# Shaping a minibinder against a FecR family protein

The surface this binder covers belongs to a FecR family protein from Chitinophaga. It includes a set of strands where hydrophobic side chains lie beside acidic ones, the adjoining loops, and a helix bearing both leucines and charged residues. The binder is a helical miniprotein of 77 residues. All structures and binding effects described here are computed, and none is measured.

Target sequence: MLFKSDTNYFKFLLPVALCTAVACHTTPPAAEKKPSSILTMQAPGVHYTSYQGDIGARRRITLPDSSVVILNSSSLLLVPDNYGQEKRQVLLDGDAWFTVNPAPAVFTVIADKLTAEVLGTQFRMRCFTNQQGATVHLLTGKLKVSKSYHSETDNQPEILERGNMILANKEIDLMEKETYNPQDAESWLADSLQLTNAQGLLMWRTLEDWYGVEISVKGDASKTTPVTKLFVKATLQQVLDALGKEQGFSYKTEGSKVEIKF

Starting binder: MNLFKEIYEASRKGKKVYRVFILIFNEADRIKEEYPGDEEEQIKKMLEVLEELYENYKDNPDVQEILKFIIEALREV

This is the structural model for those sequences.
Amino acid sequence: MLFKSDTNYFKFLLPVALCTAVACHTTPPAAEKKPSSILTMQAPGVHYTSYQGDIGARRRITLPDSSVVILNSSSLLLVPDNYGQEKRQVLLDGDAWFTVNPAPAVFTVIADKLTAEVLGTQFRMRCFTNQQGATVHLLTGKLKVSKSYHSETDNQPEILERGNMILANKEIDLMEKETYNPQDAESWLADSLQLTNAQGLLMWRTLEDWYGVEISVKGDASKTTPVTKLFVKATLQQVLDALGKEQGFSYKTEGSKVEIKF
Amino acid sequence: MNLFKEIYEASRKGKKVYRVFILIFNEADRIKEEYPGDEEEQIKKMLEVLEELYENYKDNPDVQEILKFIIEALREV
Repeated sequence: MLFKSDTNYFKFLLPVALCTAVACHTTPPAAEKKPSSILTMQAPGVHYTSYQGDIGARRRITLPDSSVVILNSSSLLLVPDNYGQEKRQVLLDGDAWFTVNPAPAVFTVIADKLTAEVLGTQFRMRCFTNQQGATVHLLTGKLKVSKSYHSETDNQPEILERGNMILANKEIDLMEKETYNPQDAESWLADSLQLTNAQGLLMWRTLEDWYGVEISVKGDASKTTPVTKLFVKATLQQVLDALGKEQGFSYKTEGSKVEIKF
Repeated sequence: MNLFKEIYEASRKGKKVYRVFILIFNEADRIKEEYPGDEEEQIKKMLEVLEELYENYKDNPDVQEILKFIIEALREV
């Protein structure tokens, strides 16, 4: 059997598996297939202080142990009122950067799909309860990542070092260690957004990921051209103003939602 | 077994591939939420997304090859 025969094999299997996965879920989806609420991850009898990211901007939070969280837009961090007494443990629904002050006590970030355990690190964790995908990018130190849910096939944690990341998706039970360029994490921390020949859906999703917002596009974008630009510590408004002037769109925002109009 | 996971695992050689799969998975989530229970519309919308991503990745032939493979496979559903 040659590789070209294997390629045809993939073509046959992809449609069948996709149909089967959807068909197995077409017993009418249980009336609500909803992601777990971050509230169900709270410890019983413990009160939490809630922090939410600013719209289109980042929010810096200093924890009692001097660890720093940079919380992206549309993200929620729950810090227990007893933080640091026995456990350094926080709950995340969203996208945040963590600079964890080194200490003997483990620092734990719990999200609905992934749990990260560290002693002193710099890392980014993106895990929204309303999305199946999640990522963790480690810049410094060591980090242990595990699934926050029970897997029928693999519950082994992953150990990350500088330049490792986790690609995860709960729907397909994926949690894989990958390599990435640490410059990408450094750029995010420095708020240094480089667009390179960016256009179309890829550009809009890049901005959504960077600013923690939801972008929808209306009108005819067929005359747009690829964008190569560097934005350093720019707000979402500054980026959209510059791009709109260049590409011929207007925009409006409501909360964390952005509508682009051509 | 989920075929998207199998395709991802088979194509891991290109480290930049994980980024396109992040996009694919996120778009699939959006489409399922927007068209719940409408499998035919979900597939149609997913094809539109994949075709746009294909054009957005003109300077990455490895990613384009993966996208083309997925598009062709999905059209035969």

Each step makes one mutation in the current lead, the best-ranked design so far, and compares the variant with it.

## Step 1: N2M

Binder Asn2, in the loop before helix 1, rests against target Ile172. With methionine in its place, predicted binding is about on par with the starting design, which remains the current lead.

Met2 finds no lasting partner, and the binder shifts, bringing its Lys5 against target Asp173. The original contact at position 2 seems to contribute little.

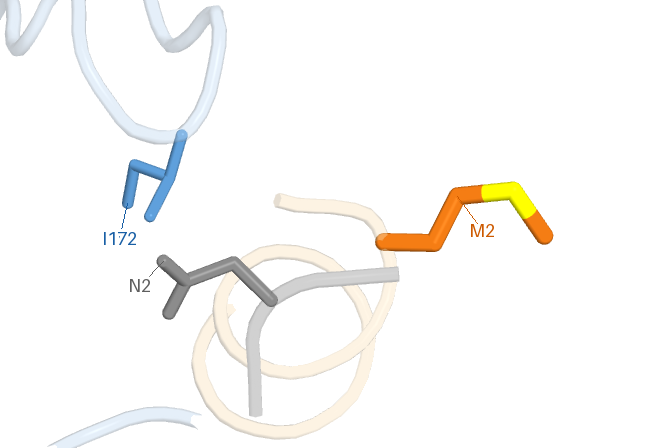
N2M near target Ile172, with the old side chain in gray, the new one in orange and the target residue in blue. Here and below, any dashes link polar atoms that lie close in one sampled model; only those that persist from model to model count as bonds in the text.

## Step 2: I22A

Binder Ile22, in helix 2, lies against Thr135 and Leu167 on the target's strands. If it is trimmed to alanine, the binder is predicted to bind far better, and I22A is carried forward.

Ala22 only grazes target Leu167. The binder shifts, its Tyr18 reaching target Glu178 and its Asp29 trading a hydrogen bond with the backbone of target Gln132 for one with Asn169. The bulky, branched isoleucine may have kept the helix from settling well, and alanine also favors helical structure.

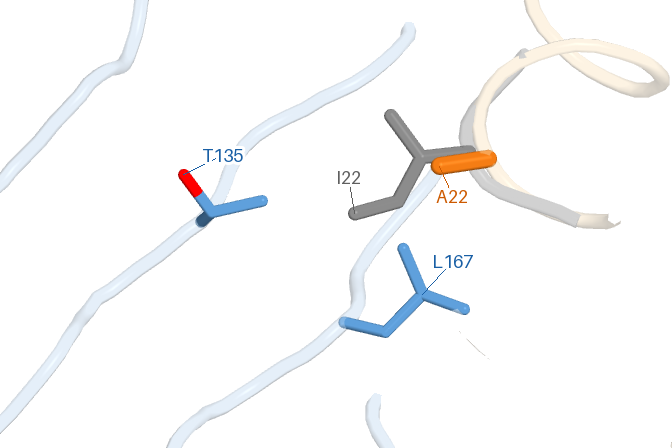
I22A beside target Thr135 and Leu167.

## Step 3: R12D

Binder Arg12, in helix 1, forms salt bridges with target Glu176 and Glu178 and a hydrogen bond to the backbone of target Lys177. With aspartate here, computed affinity falls far below that of the current lead.

Asp12 makes no stable contact, and in the shifted pose binder Asn2 and Lys5 let go of target Ile172. Reversing the charge probably turns attraction to this acidic strand into repulsion.

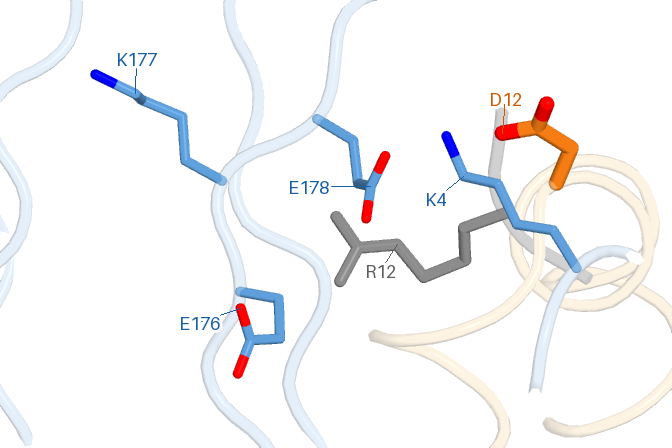
R12D with target Lys4, Glu176, Lys177 and Glu178.

## Step 4: R19E

Binder Arg19, in helix 2, forms a salt bridge with target Asp184. Changing it to glutamate is expected to make a much looser binder than the current lead.

Glu19 has no steady partner, and as the binder shifts, its Arg12 loses the salt bridge to target Glu176. The likely trouble is the new negative charge near an acidic part of the target.

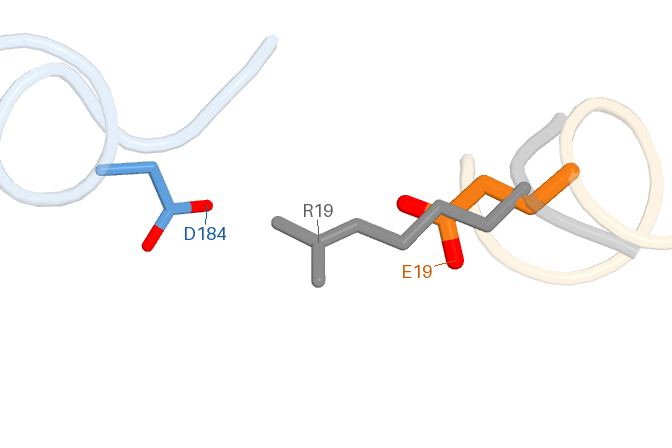
R19E beside target Asp184.

## Step 5: K16N

Binder Lys16 sits in the loop between helices 1 and 2, with no regular target contact in the current lead. With asparagine installed, the model gives an inferior binder, and lysine stays.

Asn16 does not engage the target either. Elsewhere, contacts rearrange, with binder Asp29 hydrogen bonding to the backbone of target Gln132 instead of to Asn169. Losing a positive charge near an acidic surface may matter, but no direct contact explains the result.

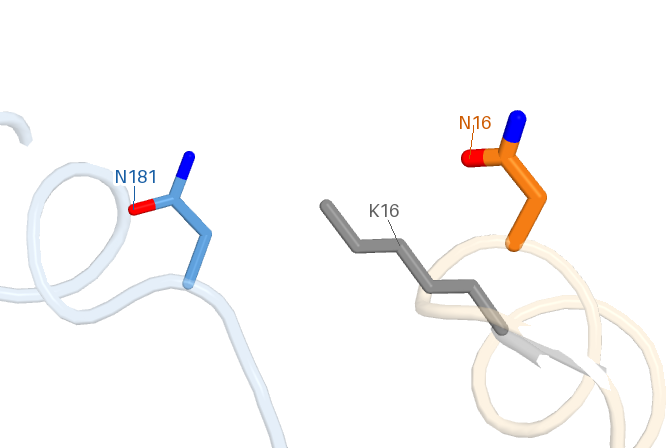
K16N with target Asn181.

## Step 6: S11I

Binder Ser11, in helix 1, has no lasting contact with the target. The isoleucine variant is predicted to bind much more loosely than the current lead.

Ile11 also lacks a target partner, yet the binder adopts a different pose. The contacts offer no explanation, though a larger side chain might disturb the binder's own packing.

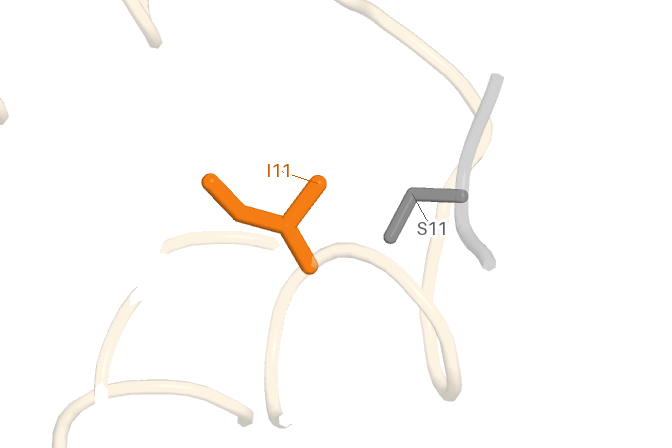
S11I with the two binders superimposed and no target residue close enough to draw.

## Step 7: L3A

Binder Leu3, early in helix 1, makes no consistent target contact in the current lead. If it is shortened to alanine, the binder is expected to bind far worse, so leucine is retained.

In a shifted pose, Ala3 meets target Ala17, while binder Lys5, Arg12 and Asp29 lose hydrogen bonds to the target. Leucine may help support the helix arrangement on which those bonds depend.

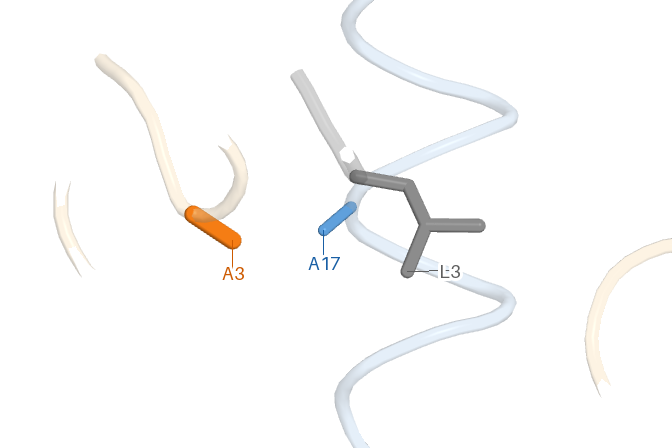
L3A near target Ala17, with the two binders superimposed.

## Step 8: Y18P

Binder Tyr18, near the start of helix 2, lies across target Met165, Glu178 and Tyr180. On substitution with proline, predicted affinity improves greatly, and this variant becomes the current lead.

Pro18 still presses against target Met165 and Glu178, but no longer Tyr180, and the binder takes a different pose. Proline is well tolerated in the first turn of a helix, and its compact ring may fit these strands better than a long side chain does.

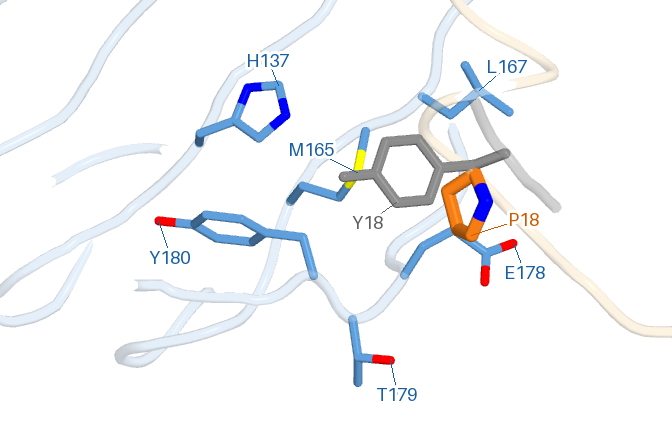
Y18P among target His137, Met165, Leu167, Glu178, Thr179 and Tyr180.

## Step 9: R19P

In the current lead, binder Arg19 still pairs with target Asp184. Proline here is predicted to make the binder neither appreciably tighter nor looser, so arginine stays.

Pro19 only brushes target Met165 and Tyr180. The salt bridge is gone, as is the contact of binder Leu23 with target Arg205. The bridge therefore looks dispensable, or is offset by proline's fit early in the helix, which suggests that R19E suffers mainly from its negative charge.

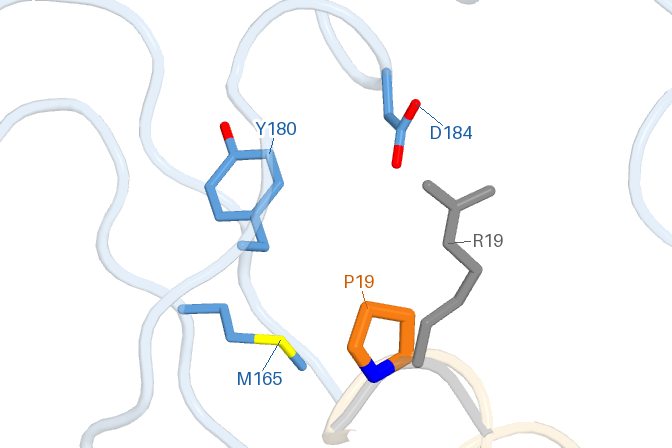
R19P with target Met165, Tyr180 and Asp184.

## Step 10: P18R

Binder Pro18 sits against target Met165 and Glu178. With arginine installed, predicted binding is far inferior to that of the current lead.

The variant cannot be placed reliably on the target, so its contacts are unknown. Although pairing with target Glu178 might look attractive, the results for tyrosine, proline and arginine together suggest that compactness or rigidity counts for more here.

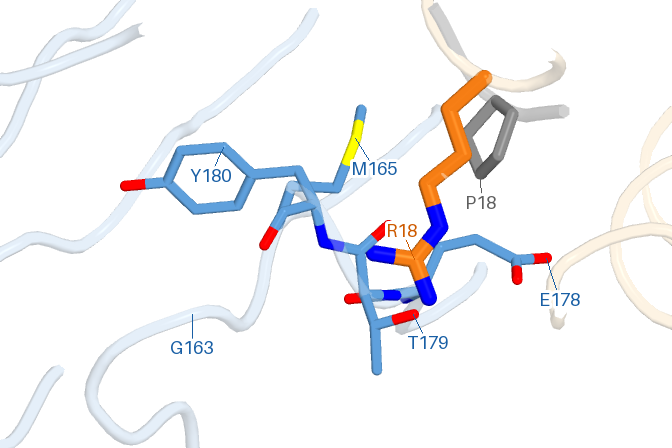
P18R overlaid on the earlier pose, with target Gly163, Met165, Glu178, Thr179 and Tyr180.

## Step 11: E52V

Binder Glu52, in helix 3, leans on target Leu201 and hydrogen bonds to its backbone. The valine variant is computed to be a far looser binder than the current lead.

Val52 scarcely reaches that leucine, and the pose changes. A hydrophobic neighbor does not always call for a hydrophobic partner: valine's short side chain cannot accept the backbone hydrogen bond, which probably helps position helix 3.

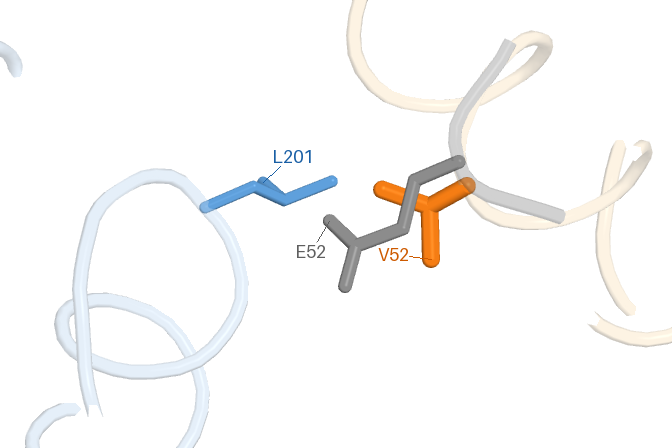
E52V beside target Leu201, with the two binders superimposed.

## Step 12: F21L

Binder Phe21, in helix 2, contacts target Leu167. If it becomes leucine, the binder is predicted to bind better, and F21L joins the current lead.

Leu21 keeps the same partner, while binder Leu23 loses contact with target Arg205. The smaller hydrophobic side chain may fit the strand more comfortably, although the contacts alone do not account for the gain.

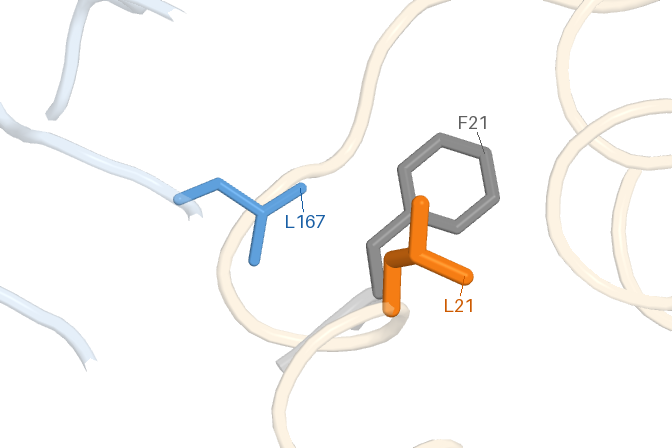
F21L beside target Leu167.

## Step 13: E27W

Binder Glu27, in helix 2, lies along target Arg205 and forms a salt bridge with it. With tryptophan here, modelled affinity is greatly diminished relative to the current lead.

No trustworthy pose emerges from which to read new contacts. Tryptophan removes the charge that complements the arginine and adds considerable bulk, and either change could be responsible.

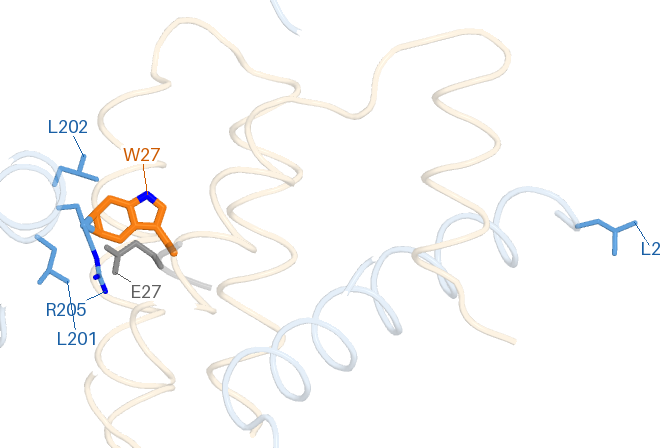
E27W with target Leu2, Leu201, Leu202 and Arg205.

## Step 14: D29H

Binder Asp29, in helix 2, nestles against Gln131 and Gln132 in a target loop and hydrogen bonds to that loop's backbone at Gln132 and Gly133. Histidine is expected to make the binder much looser than the current lead.

His29 touches target Gln132 in a different pose, without the hydrogen bonds. A small carboxylate is well suited to backbone NH groups, and the larger ring apparently cannot stand in for it.

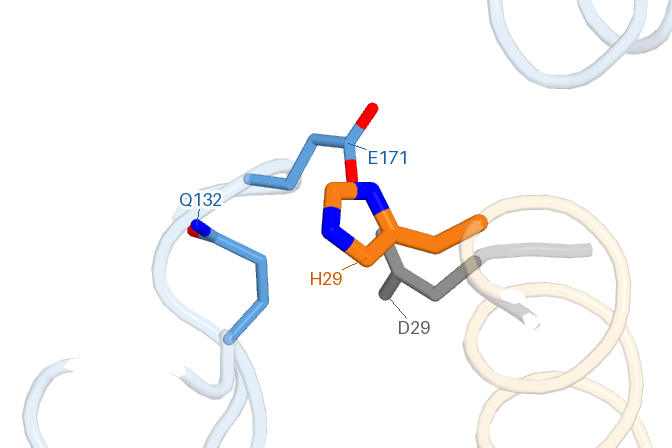
D29H with target Gln132 and Glu171, the two binders superimposed.

## Step 15: K5L

Binder Lys5, in helix 1, now makes only glancing contact with target Ile172. With leucine installed, the prediction is a roughly equivalent binder, and the current lead is unchanged.

Leu5 does settle against that isoleucine. The added hydrophobic contact seems to offer too little to change the ranking.

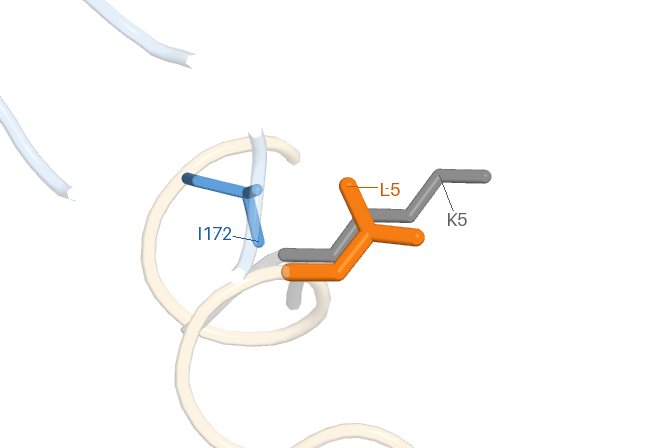
K5L beside target Ile172.

## Step 16: D59S

Binder Asp59, in the loop after helix 3, hydrogen bonds to target Asn197. The serine variant comes out about level with the current lead in predicted binding and is not carried forward.

Ser59 only skims the asparagine. The lost hydrogen bond is probably worth little, as is common where water can take a partner's place.

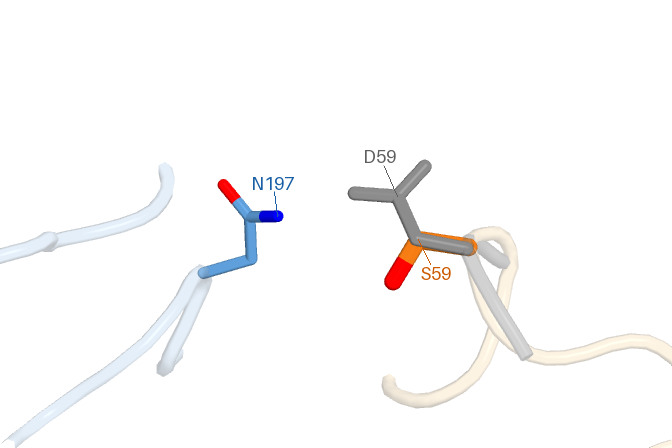
D59S beside target Asn197.

## Step 17: D29K

Binder Asp29 touches target Gln131 and Gln132 and holds the backbone of target Gln132 and Gly133 through hydrogen bonds. If lysine replaces it, the binder is predicted to bind far worse than the current lead.

Lys29 finds no stable partner. The binder shifts, its Asn2 leaving target Glu171 and its Lys16 losing a salt bridge with target Glu178. As with histidine, the likely cause is the loss of a short hydrogen bond acceptor matched to this loop.

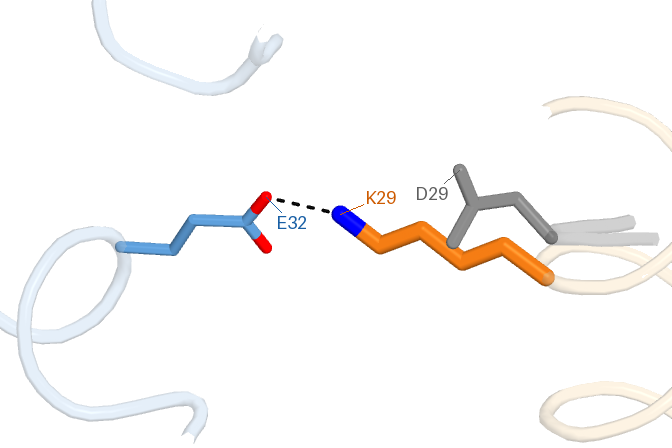
D29K with target Glu32, the two binders superimposed.

## The best-ranked design

The best design of the series carries I22A, Y18P and F21L. Its predicted binding is far better than that of the starting design, and its interface is modelled with confidence.

Final binder: MNLFKEIYEASRKGKKVPRVLALIFNEADRIKEEYPGDEEEQIKKMLEVLEELYENYKDNPDVQEILKFIIEALREV

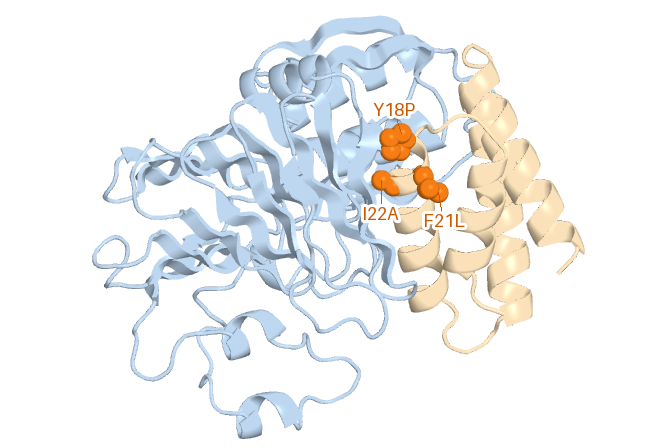
The whole final complex, with the target in pale blue, the binder in pale orange and the side chains that differ from the start as orange spheres.

## What this target wants from a binder

Where helix 2 faces the target's strands around Met165 and Leu167, the predictions favor compact, nonpolar binder side chains: proline at 18, leucine at 21 and alanine at 22. Every larger residue compared at these positions ranks lower.

Around that patch, they favor acidic binder residues with specific partners: Asp29 for the backbone of target Gln132 and Gly133, Glu27 for target Arg205, and Glu52 for the backbone of target Leu201. Binder Phe4, Tyr8 and Phe25 also cover the strands and loops, while binder Val49, Leu53, Asn56 and Tyr57 cover target Leu201 and Leu202, though no step tests these positions.

The predictions argue against negative charge at binder positions 12 and 19, near acidic target residues. They also favor keeping binder Leu3, Ser11 and Lys16, whose mutation is costly even though they lack steady target contacts when tested. Binder positions 2, 5 and 59 appear more forgiving, with little change in predicted binding for the substitutions tried.